Designing a minibinder against a bacterial DUF4287 protein

A histidine, able both to form hydrogen bonds and to offer a flat ring for packing, sits on a helix at the binding site of our target, a bacterial DUF4287 domain-containing protein. The binder has 80 residues and meets this site with its second and third helices. None of these designs has been made or assayed, so all structures and binding effects are predictions.

Target sequence: MSFQAYLDNVETKTGQSAEQLKAAAIDKGLADGSGLAPGVKATAIVDWLKRDFDLGHGHAMSIVAYIKGKRS

Starting binder: SNLGSVSEEELEEAFDRLDPGNEEVREILEDSVEAKEAFGPDVLRFLSEDFVDLLRSKVPEAAEEAFEEVKEAIKRFFAN

A model of the two together, with the target as the first chain:
Amino acid sequence: MSFQAYLDNVETKTGQSAEQLKAAAIDKGLADGSGLAPGVKATAIVDWLKRDFDLGHGHAMSIVAYIKGKRS
Amino acid sequence: SNLGSVSEEELEEAFDRLDPGNEEVREILEDSVEAKEAFGPDVLRFLSEDFVDLLRSKVPEAAEEAFEEVKEAIKRFFAN
Repeated sequence: MSFQAYLDNVETKTGQSAEQLKAAAIDKGLADGSGLAPGVKATAIVDWLKRDFDLGHGHAMSIVAYIKGKRS
Repeated sequence: SNLGSVSEEELEEAFDRLDPGNEEVREILEDSVEAKEAFGPDVLRFLSEDFVDLLRSKVPEAAEEAFEEVKEAIKRFFAN
């Protein structure tokens, strides 16, 4: 399964694209346009995604990677 | 040639020594294996410290010595 297919599964599960989830993370102060916000750890993003979008750790970590700039 | 890779089974054993019975720790192990397969060889460059930090946030401070063993196992597993 490719990284893009993993992100597609996130969209199927949540109704949100990786771009939308990154935008939501920025709106919450967890990320900025270049990555995780200063002082923010991936665990905060993972916990938020599990709480609010019911993602498992692996799918949540794919969004962390996306926020950090991974696209393929 | 020296230490080489860590198998999934060896990683699992290291996790079991860390905090046996902690379901969230077990879930992180399973998700790490799946993430490596899904992300391919780039996972270390993007996520290895993030997985280590996530795991540290879910274990008690008393487990810190066992955690260093698991941290090394994760790094070797992702280096495969």

Each candidate applies swaps to the working design, the best binder so far.

Problem: What does p.Glu27Thr + p.Leu54Ser do to the starting binder?

Solution: The pair is predicted to weaken binding. Binder Glu27, on helix 2, forms a salt bridge with target Lys50, while Leu54, on helix 3, rests against target Thr43, Val46 and His57. Shorter side chains may fall short of these partners, but the candidate cannot be placed reliably.

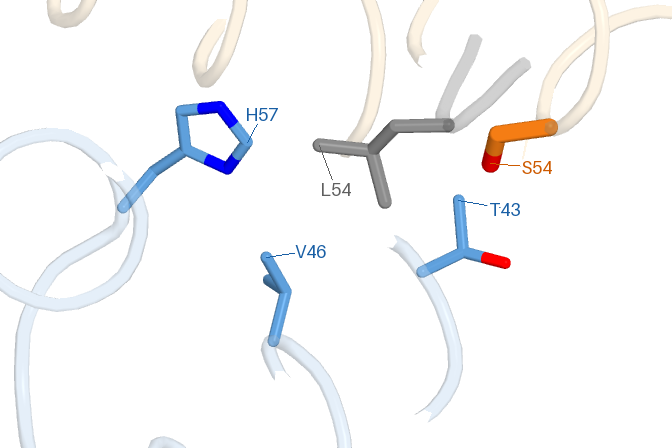
The p.Leu54Ser swap, old side chain gray and new orange, with target Thr43, Val46 and His57 in blue. Only one of the repeated predictions is pictured each time, with dashes for its possible hydrogen bonds; the text follows the consensus of the predictions, so the two can differ.

Problem: How does p.Phe51Val + p.Lys58Phe, both on helix 3, fare?

Solution: This candidate is predicted to bind more weakly. It gives up a ring against target Met61 and a salt bridge to target Asp47. Either loss could matter, and its own pose is uncertain.

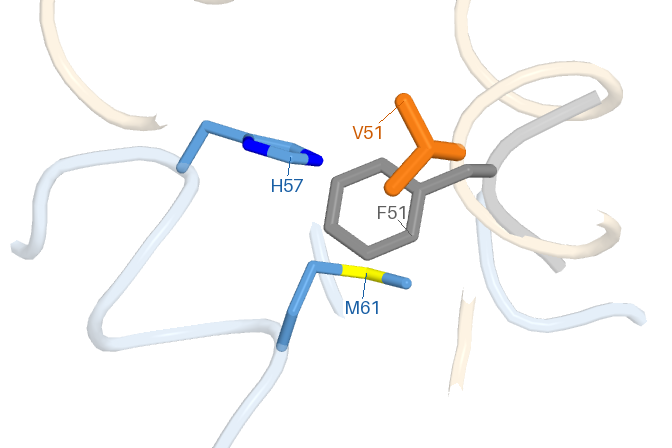
The p.Phe51Val swap beside target His57 and Met61.

Problem: What about p.Leu54His alone?

Solution: The predicted effect is negative. No dependable pose emerges, but a rigid, polar ring may fit poorly where leucine meets target Thr43, Val46 and His57.

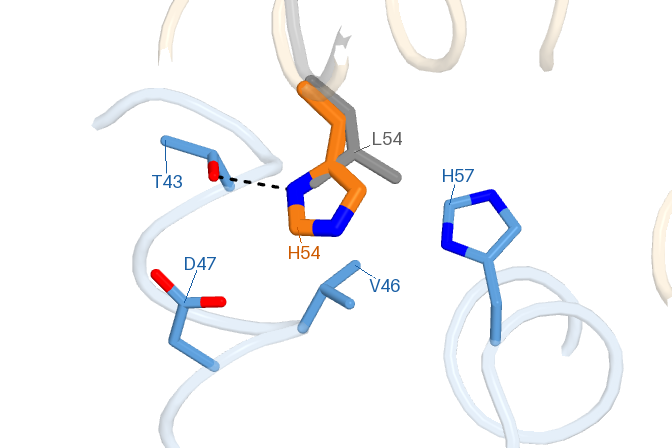
The p.Leu54His swap among target Thr43, Val46, Asp47 and His57.

Problem: What follows from p.Glu24Val + p.Leu54Arg?

Solution: These swaps are expected to reduce affinity sharply. Valine cannot keep the salt bridge from helix 2 to target Lys50, and arginine brings a long, positive side chain to leucine's spot. Both could suit this lysine-bearing surface badly, though there is no trustworthy pose to check.

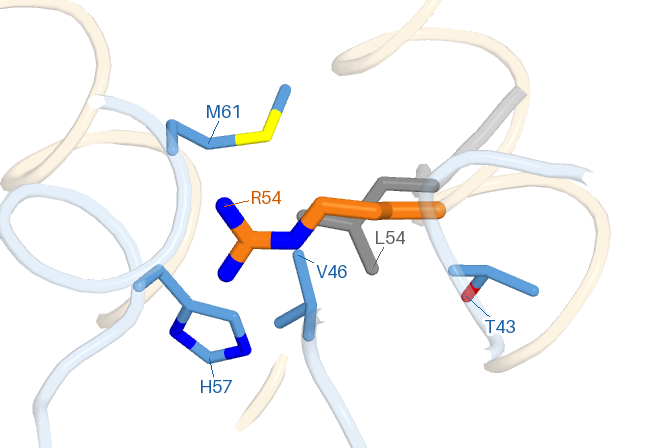
The p.Leu54Arg swap overlaid on the earlier pose, with target Thr43, Val46, His57 and Met61.

Problem: What happens when p.Glu34Arg reverses a charge on helix 2?

Solution: The swap is predicted to boost binding greatly, and it enters the working design. Glutamate lies against target Tyr6 and hydrogen-bonds to it, whereas arginine only grazes it. Elsewhere, binder Val43 reaches target Lys70 and binder Leu47 leaves target Val64. These contacts do not explain so large a gain.

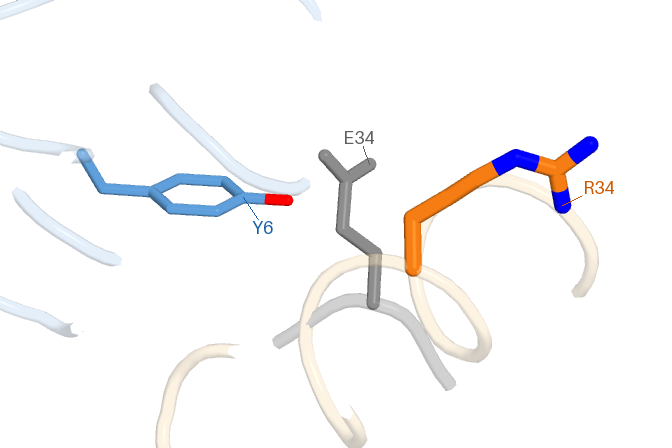
The p.Glu34Arg swap beside target Tyr6.

Problem: How does helix 3 take the added acids of p.Leu54Glu + p.Ser57Asp?

Solution: Together they are predicted to diminish binding. Binder Glu54 gains a hydrogen bond to target His57 but loses leucine's contact with target Val46. Binder Asp57 keeps serine's hydrogen bond to target Thr43 and adds a salt bridge to target Lys41. In this setting, the new bonds may not repay the cost of stripping water from the acids.

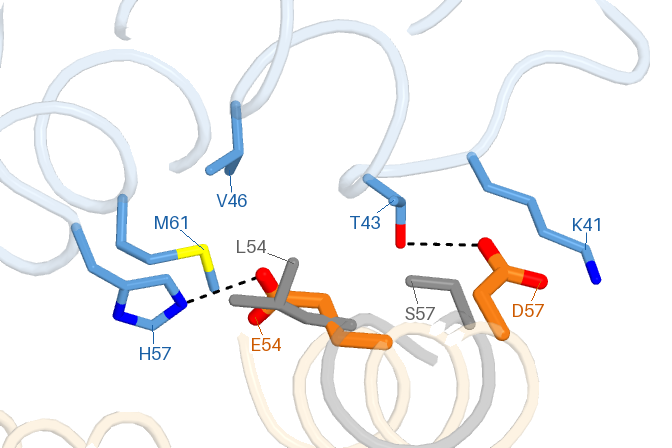
The p.Leu54Glu + p.Ser57Asp swaps near target Lys41, Thr43, Val46 and His57.

Problem: What should we expect from p.Ala35Phe + p.Leu54Glu?

Solution: Predicted binding is about unchanged, so the working design stays. On helix 2, alanine hardly reaches the target, while phenylalanine covers target Tyr6, Gly58, Met61 and Ser62. Binder Glu54 hydrogen-bonds to target Thr43 and His57. Better filling at one site may offset a cost at the other.

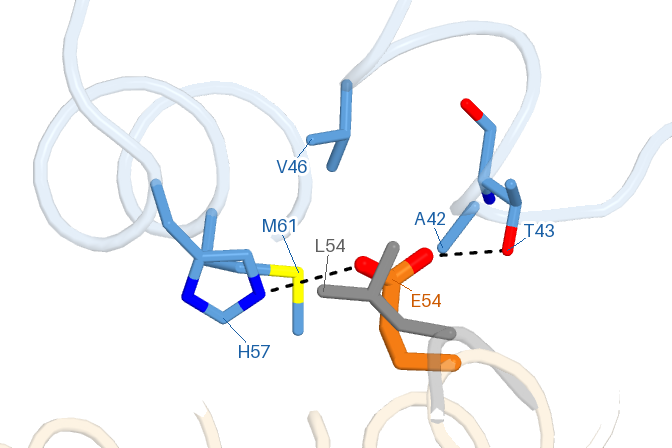
The p.Leu54Glu swap among target Thr43, Val46 and His57.

Problem: Where does p.Glu12Lys + p.Asp31Thr lead?

Solution: The predicted effect is roughly neutral, and neither swap is kept. Binder position 12, on helix 1, has no lasting target contact either way. On helix 2, Thr31 still touches target His57 but lacks aspartate's hydrogen bond, which suggests that bond is dispensable here.

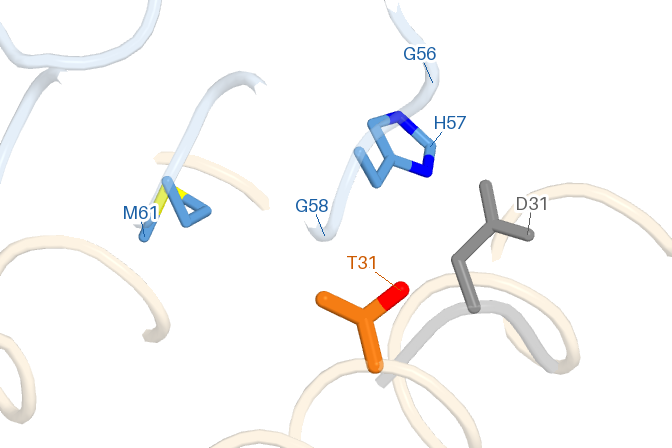
The p.Asp31Thr swap near target His57, Gly58 and Met61.

Problem: What comes of p.Phe39Leu + p.Phe46Asp?

Solution: The candidate is predicted to bind far more weakly. Binder Phe39 nestles against target Phe3, Tyr6 and Ser62, and binder Phe46 lies along target Ala65, Lys68 and Lys70. The new pose is unresolved, but losing both broad rings plausibly removes important nonpolar packing.

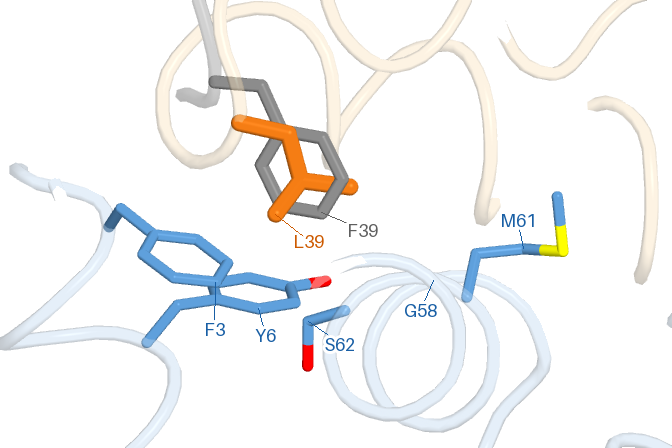
The p.Phe39Leu swap near target Phe3, Tyr6 and Ser62.

Problem: And p.Phe46Ser + p.Asp50Val, on helix 3?

Solution: The predicted effect is strongly negative. Serine lacks the ring that lies along the target's lysines, and valine cannot reproduce aspartate's salt bridge to target Lys68. Without a reliable pose, both explanations remain inferences.

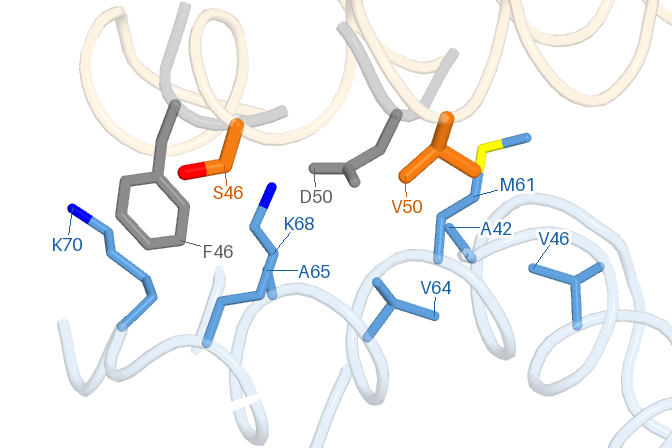
The p.Phe46Ser + p.Asp50Val swaps near target Ala42, Ala65, Lys68 and Lys70.

Problem: What does p.Asp31Thr + p.Ala35Ile do on helix 2?

Solution: It is expected to enhance affinity, and both swaps are carried forward. Binder Thr31 touches target His57 without the former hydrogen bond, which binder Glu24 now supplies. Ile35 settles against target Tyr6 and Gly58, which alanine only brushes. Since the earlier candidate with Thr31 is neutral, the added bulk at 35 is the likelier cause, though it is never tried alone.

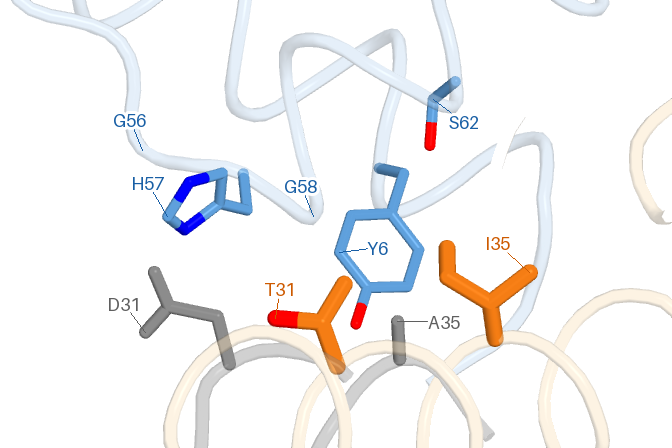
The p.Asp31Thr + p.Ala35Ile swaps near target Tyr6, His57 and Gly58.

Problem: How does p.Leu54Glu + p.Ser57Asp fare on this working design?

Solution: Here the pair is predicted to strengthen binding, and it is kept. Binder Glu54 trades leucine's contacts with target Thr43 and Val46 for a hydrogen bond to target His57, and binder Asp57 again pairs with target Lys41. Binder Thr31 now hydrogen-bonds to the same histidine, as Glu24 lets go. The reversal suggests that the worth of these acids depends on their surroundings.

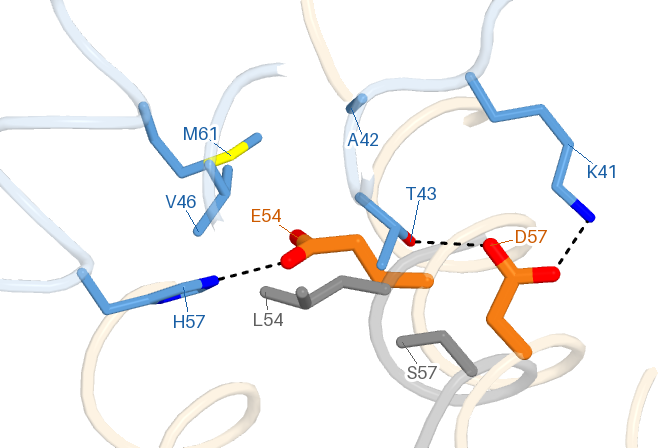
The p.Leu54Glu + p.Ser57Asp swaps with target Lys41, Thr43 and His57.

Problem: What is the effect of p.Asp42His, on helix 3?

Solution: It is predicted to diminish binding. Aspartate forms a salt bridge with target Lys70, which the mostly neutral histidine scarcely reaches. The lost charge pair is the probable reason.

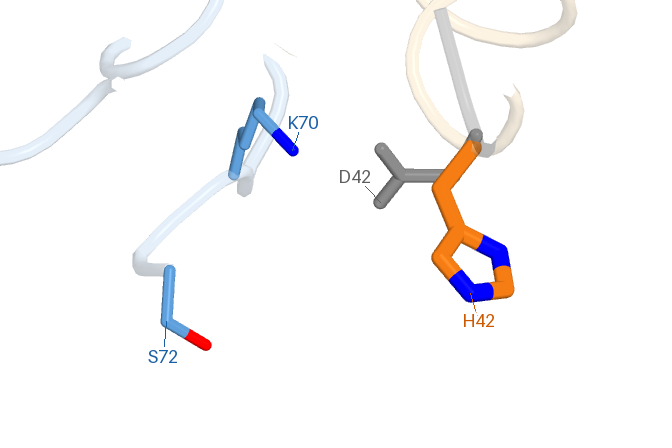
The p.Asp42His swap beside target Lys70 and Ser72.

Problem: What if the candidate is p.Leu29Phe + p.Asp42His?

Solution: This too is expected to reduce affinity. Binder position 29, on helix 2, makes no persistent target contact with either side chain, and the bridge to target Lys70 is again missing, consistent with the single swap.

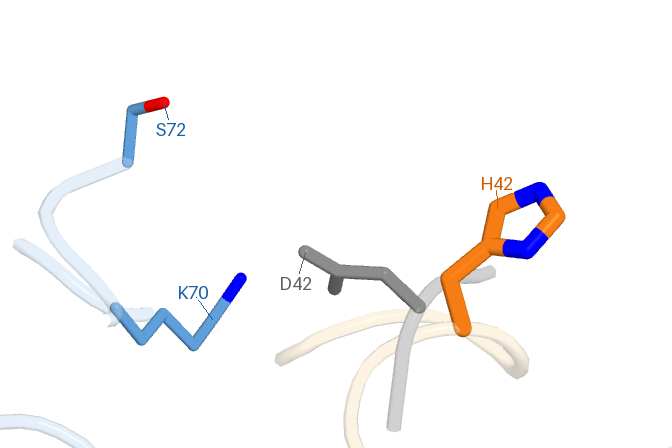
The p.Asp42His swap in this candidate, with target Lys70 and Ser72.

Problem: How does p.Asn2Phe + p.Ile35Phe compare?

Solution: The candidate is predicted to bind more tightly and becomes the working design. Binder position 2, in a loop, has no steady partner before or after. Ile35 by now touches only target Tyr6, whereas Phe35 also spans target Gly58, Met61 and Ser62. A ring may suit the room left by glycine's missing side chain, although the two swaps are not separated.

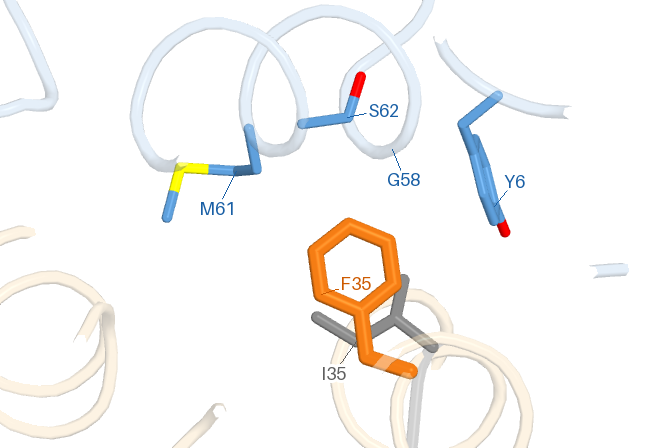
The p.Ile35Phe swap among target Tyr6, Gly58, Met61 and Ser62.

Problem: What results from p.Phe39Tyr + p.Asp57Leu?

Solution: The pair is predicted to weaken binding greatly. Binder Tyr39 keeps target Phe3 and Lys70, leaves Ala65, meets Tyr6 and hydrogen-bonds to Ser62. Binder Leu57 touches target Thr43 but forfeits both the hydrogen bond to it and the salt bridge to target Lys41. Those losses, an awkward hydroxyl, or both may be responsible.

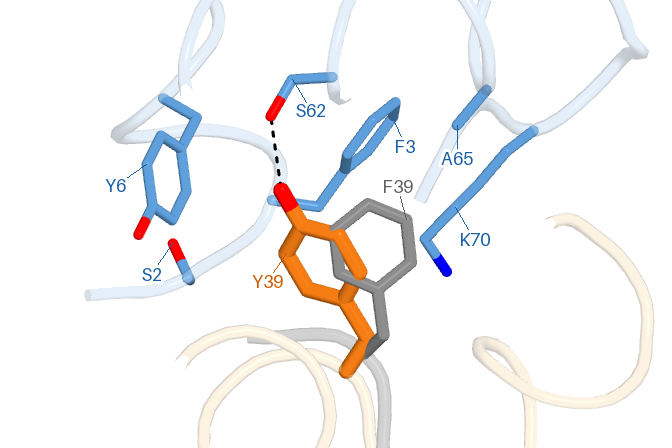
The p.Phe39Tyr swap near target Phe3, Tyr6, Ser62 and Lys70.

Problem: What does p.Phe46Arg + p.Glu54Phe bring?

Solution: It is expected to reduce affinity substantially. Binder Arg46 only skims target Lys68 and Lys70, losing phenylalanine's packing and the backbone hydrogen bond to Lys68. Binder Phe54 spreads onto target Ala42, Thr43 and Val46 but cannot hydrogen-bond to target His57. The wider contact apparently does not cover the losses.

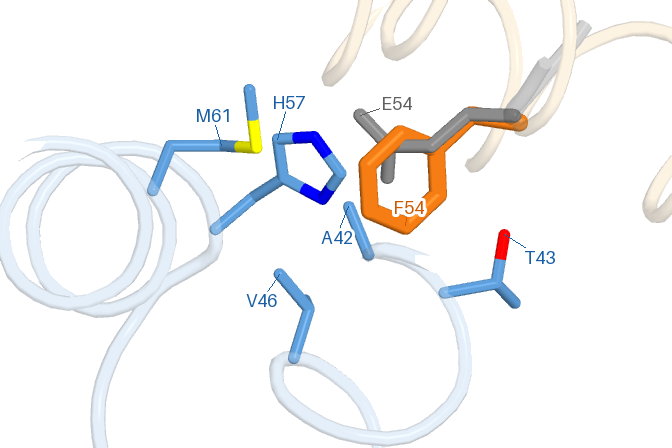
The p.Glu54Phe swap among target Ala42, Thr43, Val46, His57 and Met61.

Problem: How does helix 2 respond to p.Phe35Arg + p.Phe39Ile?

Solution: This candidate is predicted to bind much more weakly. It removes the rings that cover target Phe3, Tyr6, Met61 and Ala65. A charge and a smaller, branched side chain probably match that largely nonpolar patch poorly, though no credible pose confirms it.

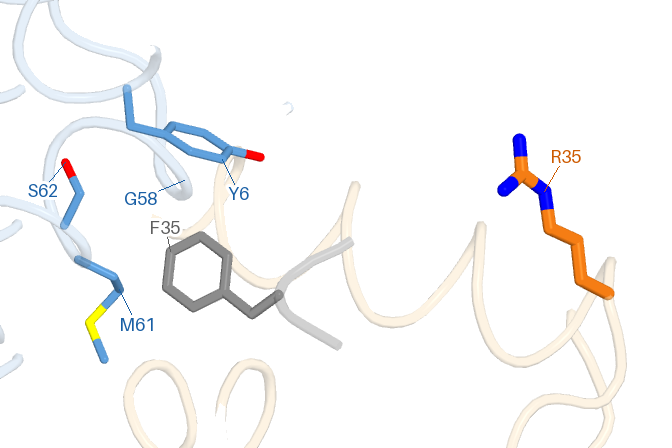
The p.Phe35Arg swap overlaid on the earlier pose, with target Tyr6, Gly58, Met61 and Ser62.

The best design overall carries p.Asn2Phe + p.Asp31Thr + p.Glu34Arg + p.Ala35Phe + p.Leu54Glu + p.Ser57Asp. It is predicted to bind far more tightly than the start, with a confidently modelled interface.

Final binder: SFLGSVSEEELEEAFDRLDPGNEEVREILETSVRFKEAFGPDVLRFLSEDFVDELRDKVPEAAEEAFEEVKEAIKRFFAN

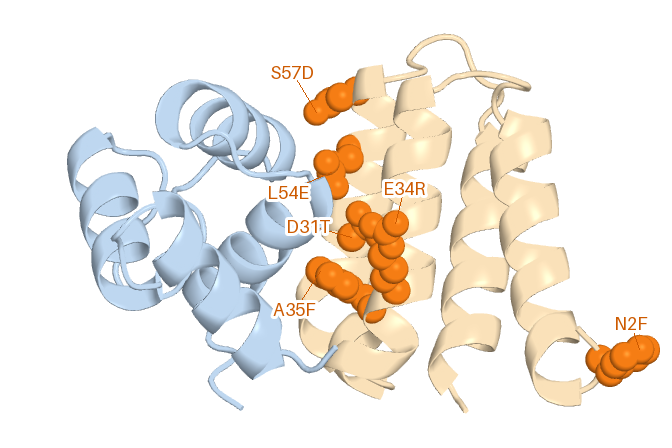
The final complex, target pale blue and binder pale orange, with side chains that differ from the start as orange spheres.

What, then, does this target want? The predictions favor a nonpolar core of binder phenylalanines: Phe35 and Phe39 over the patch around target Phe3, Tyr6 and Gly58, Phe51 against target Met61, and Phe46 along target Lys68 to Lys70. The evidence for each comes from paired swaps. Around that core they favor acids, with binder Glu27, Asp42, Asp50 and Asp57 facing target Lys50, Lys70, Lys68 and Lys41 respectively, though only Asp42 is probed alone. Binder position 34 is an exception, where arginine is strongly preferred to glutamate for unclear reasons.

At target His57, the predictions favor hydrogen bonds from binder Thr31 and Glu54, but the Glu54 and Asp57 pair helps only once positions 31 and 35 have changed. They argue against histidine at binder positions 42 and 54, and against combinations that replace the core phenylalanines or remove the acids facing the target's lysines.